Q: How can a small helical protein cover a surface that mixes aromatic and aliphatic side chains with charged ones? The target is a MarR family winged helix-turn-helix transcriptional regulator from Bacillales, and the binder has 64 residues.

Target: MGSESKLRELEEVFSQVKRKITMEWNKHLEPGISGSQVWMLHILEEKGSQKVSELAEALEISLPAVTGLSDKLIASGYAQRERSEEDRRIVLLHITDKGKEMLKSIREQRRLMMKKHYEGLSDEDLDHLIRIYHQVLKNIQSKGAE

Starting binder: SKIEDVMFFFQVALFVFDTEEEIRRYRRRNGDDDDDEELRELLDDLHLFKYFLAQIAKDLARNQ

A: It must bury greasy surfaces while leaving charges with partners or water. All structures and binding effects here are computed predictions, not measurements.

Q: What does the binder candidate L43V/F49Y/A54K do?

A: It is far inferior by the score to the starting sequence. Originally, L43 meets target I61, F49 meets target K18, and A54 lies against target W39. A lysine may crowd that tryptophan, but with no reliable pose the cause stays uncertain.

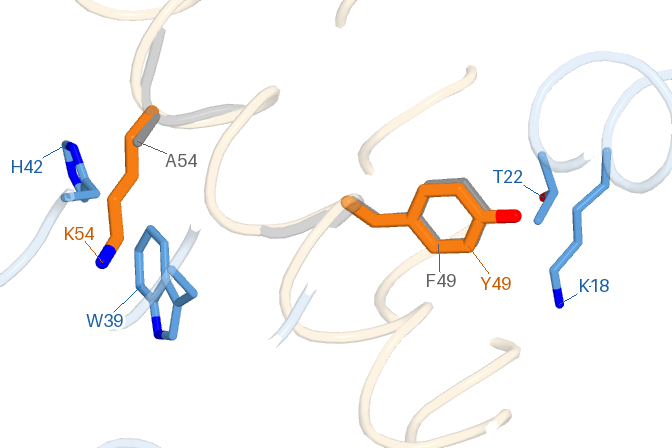
F49Y and A54K laid onto the earlier pose near target K18 and W39, with old side chains gray, new ones orange and target residues blue. Here and below, any dashes link polar atoms that lie close in one sampled model; only those that persist from model to model count as bonds in the text.

Q: And F8Y/L14D/A54E?

A: This too is far inferior by the score, with no dependable pose. Binder F8 originally covers target M114 and Y118, while L14 touches target F14. Charges at 14 and 54, both beside aromatic rings, may be costly to bury.

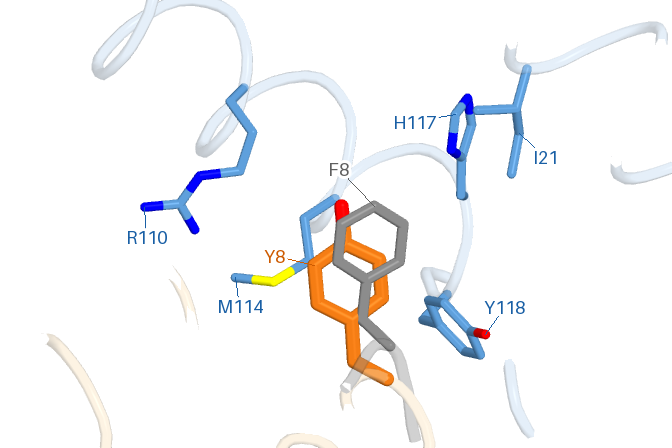
F8Y laid onto the earlier pose near target M114 and Y118.

Q: What about D44N/Q55D?

A: The pair is superior by the score and becomes the parent sequence. Binder N44 keeps the hydrogen bond to target S36. D55 still touches target R107 and adds salt bridges to R110 and R111, while binder Y51 gains a hydrogen bond to R107. An acid plausibly suits this arginine cluster, though neither swap is isolated.

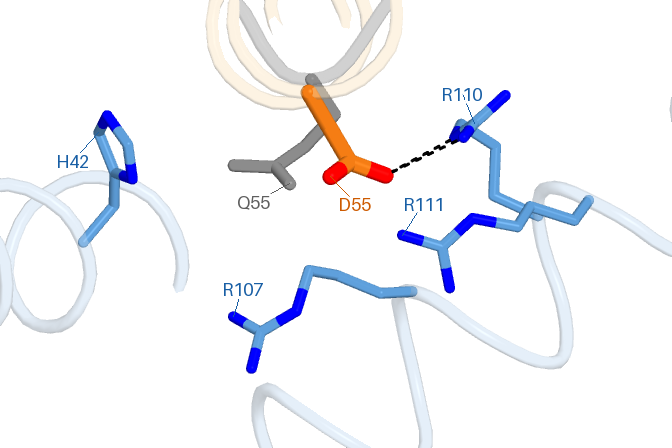
Q55D beside target R107, R110 and R111.

Q: How does M7Y/Q11V/Y51M compare?

A: It is about level by the score, so the parent sequence stays. Binder position 7 trades target Y118 for L126, and V11 loses the hydrogen bond to Y118. M51 gives up tyrosine's hydrogen bonds but still lies against target V38, W39 and H42.

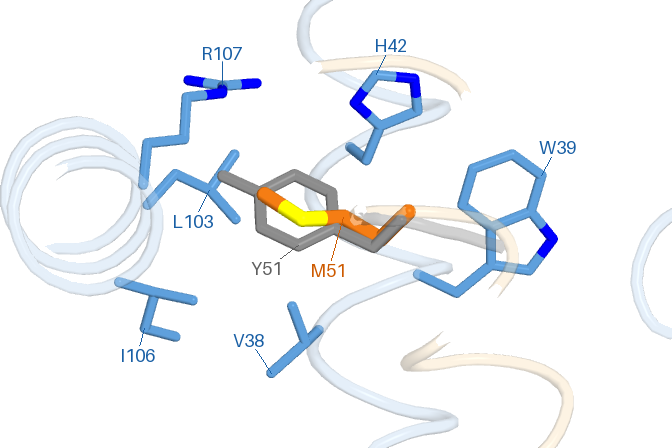
Y51M among target V38, W39 and H42.

Q: And M7V/Y51M?

A: The score again barely moves. Binder V7 touches target Y118 and L126, and M51 occupies much of tyrosine's pocket. Nonpolar packing seems sufficient at 51.

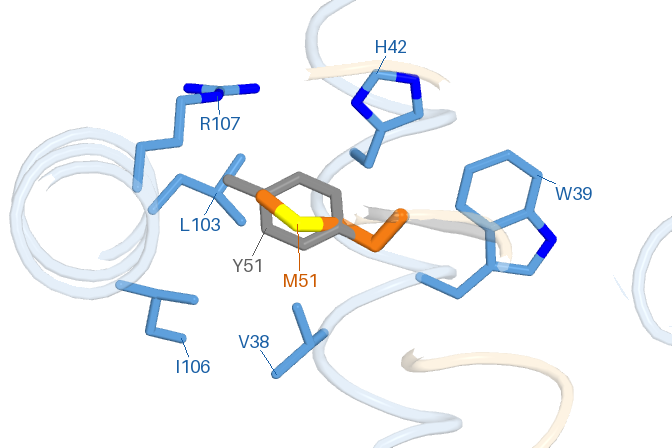
Y51M near target W39, H42 and I106.

Q: What happens with K50V/D55H?

A: By the score, it is inferior. Binder V50 still touches target W39, but H55 loses the salt bridges to target R110 and R111. The missing negative charge is the likelier cause.

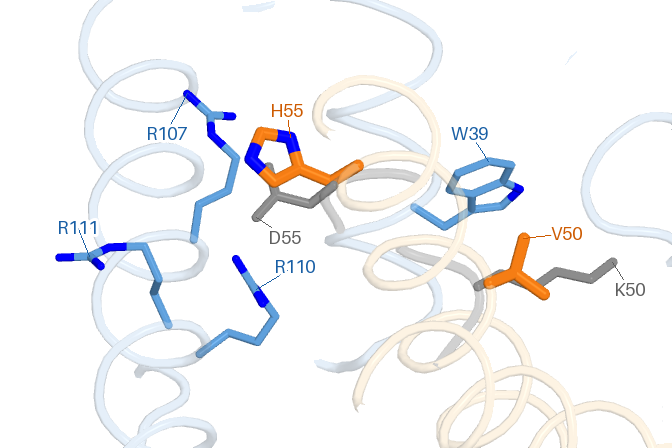
K50V and D55H with target W39, R107, R110 and R111.

Q: How about F15H/R27H?

A: That candidate is far inferior by the score. Binder F15 packs against target F14, V17, K18 and I21, whereas histidine keeps only K18. H27 also loses the hydrogen bond to the target's E60 backbone. The smaller, more polar ring at 15 probably covers its greasy patch poorly.

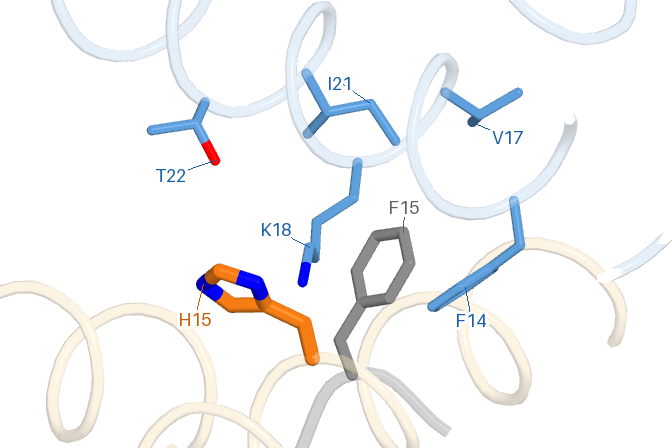
F15H near target F14, V17, K18 and I21.

Q: And F15Q/F52E/D59W?

A: Far inferior by the score as well. Binder Q15 likewise retains only target K18. E52 pairs with target R110 but leaves W25, and W59 forfeits salt bridges to R110 and R111. Any could contribute, though both setbacks involving 15 lose the same nonpolar contacts.

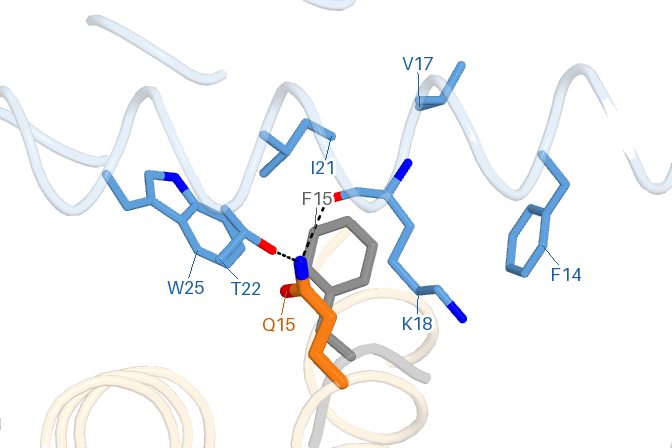
F15Q near target F14, K18 and I21.

Q: What does T19G/N44L give?

A: An inferior result by the score. Binder G19 loses threonine's hydrogen bond to target K18, and glycine may loosen the helix. L44 replaces hydrogen bonding to target S36 with packing against S34 and S36, perhaps an awkward setting for a bulky nonpolar group.

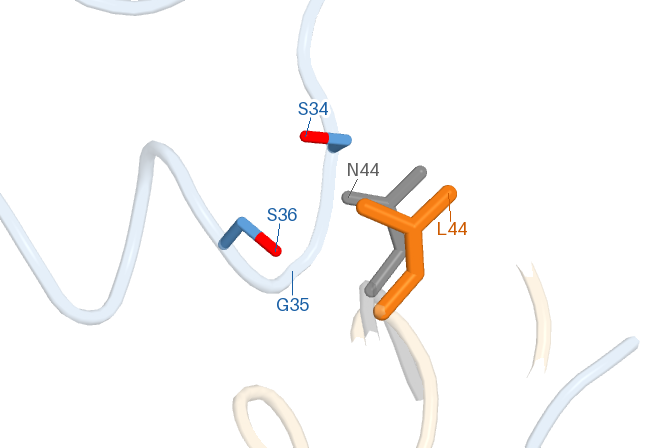
N44L beside target S34, G35 and S36.

Q: How does F8D/E22D fare?

A: It roughly ties the parent sequence by the score. Binder D8 still touches target M114 and Y118, adding a hydrogen bond to the latter, and D22 keeps the salt bridge to target K18. Position 8 apparently needs no ring.

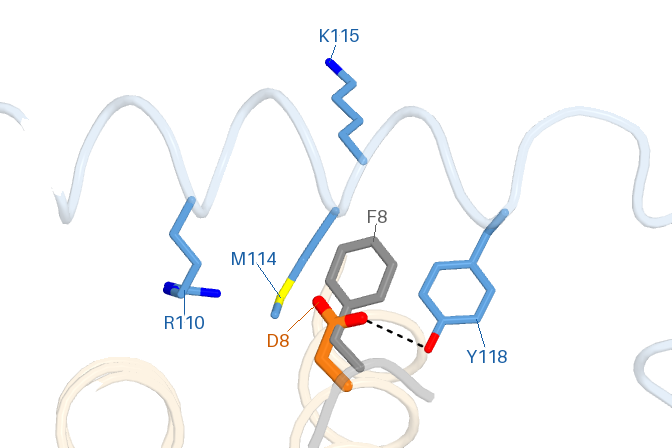
F8D near target M114 and Y118.

Q: What about I3R/F8E/F52V?

A: Superior by the score, this becomes the parent sequence. Binder R3 keeps contact with target L126 and adds salt bridges to D123 and D127. E8 leaves target Y118 but pairs with R110, while V52 retains target W25 and R110. Binder V6 and M7 also gain contact with target I130. Charge matching may help, but the swaps share the credit.

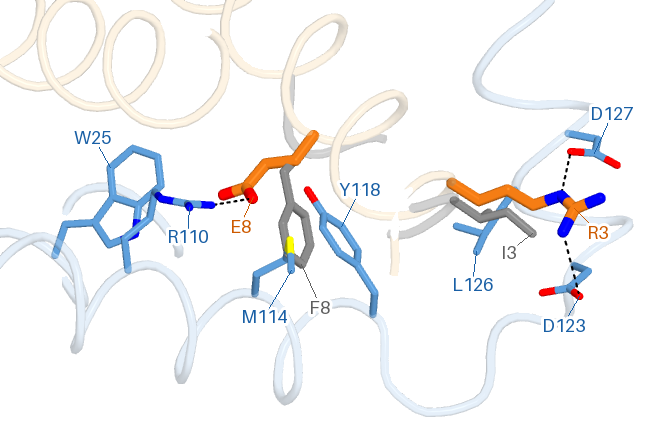
I3R and F8E with target R110, M114, D123 and D127.

Q: And V6I/L43F/L48F?

A: The score is essentially unchanged. The larger side chains keep their target partners, I130, I61 and W25 respectively, and F48 adds target G35. Binder R27 loses its hydrogen bond, so that loss alone seems tolerable.

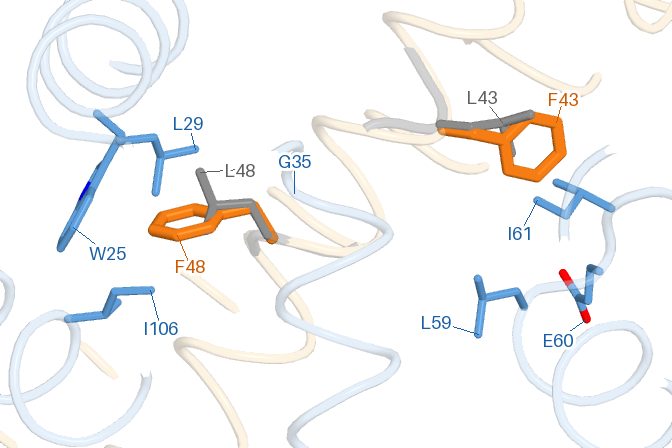
L43F and L48F near target W25, G35 and I61.

Q: What does F10L/N44D do?

A: It is comparable by the score. Binder L10 touches target I130, Y133, H134 and L137, as phenylalanine does. D44 still hydrogen-bonds to target S36, suggesting that the earlier gain owes more to D55 than to N44.

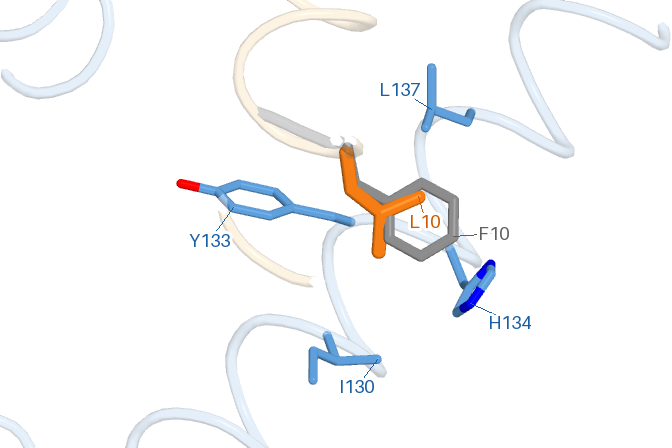
F10L among target I130, Y133, H134 and L137.

Q: How about D45V/K50R/V52Y?

A: By the score, they are even with the parent sequence. Binder V45 stays against target T22, and Y52 against W25 and R110. R50 keeps target W39 and adds a salt bridge to E60, with no net benefit.

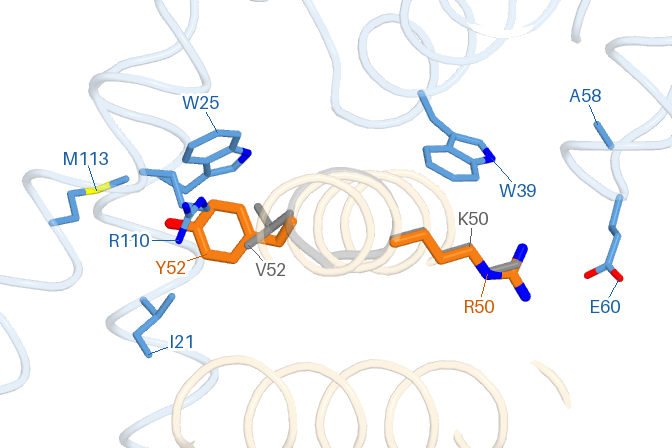
K50R and V52Y near target W25, W39, E60 and R110.

Q: And R3P/F10L?

A: Neither superior nor inferior by the score. Binder L10 again keeps its neighbors, while P3 loses both salt bridges and only grazes the target. The contacts do not explain the tie, which casts doubt on R3's importance.

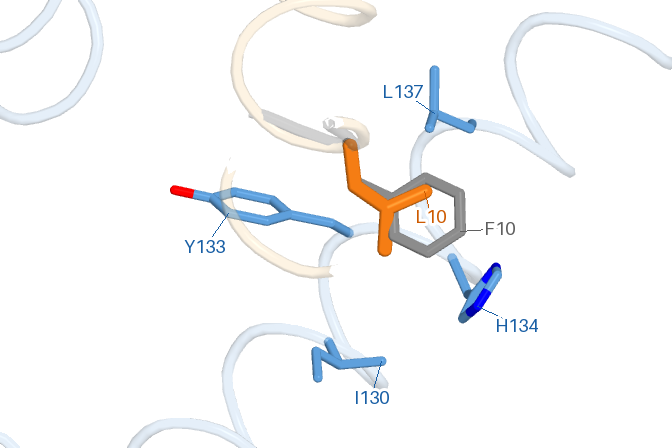
F10L beside target I130, Y133 and L137.

Q: What happens with L14W/N44A/A54V?

A: The score stays about the same. Binder W14 keeps target F14 and Y133, exchanging L137 for V136, and V54 rests against target W39. A44 loses the hydrogen bonds to target S36, so the T19G/N44L setback more likely reflects glycine or leucine's bulk.

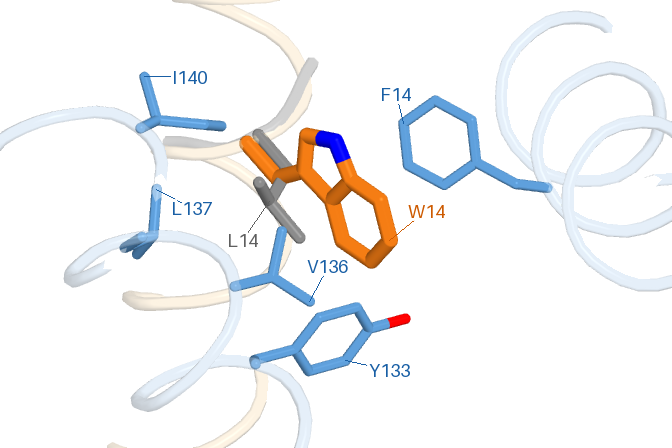
L14W near target F14, Y133, V136 and L137.

Q: Which design is best overall?

A: The one carrying I3R/F8E/D44N/F52V/Q55D, far superior to the start by the score, with a confidently predicted interface.

Final binder: SKREDVMEFFQVALFVFDTEEEIRRYRRRNGDDDDDEELRELLNDLHLFKYVLADIAKDLARNQ

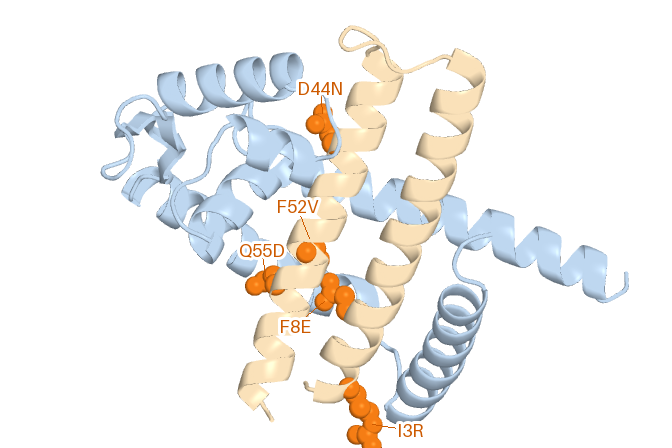
The final complex, target pale blue and binder pale orange, with side chains that differ from the start as orange spheres.

Q: What does this target want from a binder?

A: The predictions favor nonpolar packing flanked by matched charges. On the binder's first helix, that means phenylalanine at 15 against target F14 and I21, with hydrophobic residues at 7, 10 and 14 toward the target's C-terminal helices. On the second, they favor tyrosine or methionine at 51 beside target W39, nonpolar coverage of target W25, and aspartate at 55 facing the arginines. The best design also points acids at 8 and 59 toward that cluster, while positions 3 and 44 allow some variety.

They disfavor polar replacements at 15, an acid at 14, charges at 54, losing the acid at 55, and glycine at 19 combined with leucine at 44. Each warning is an inference from swaps made together.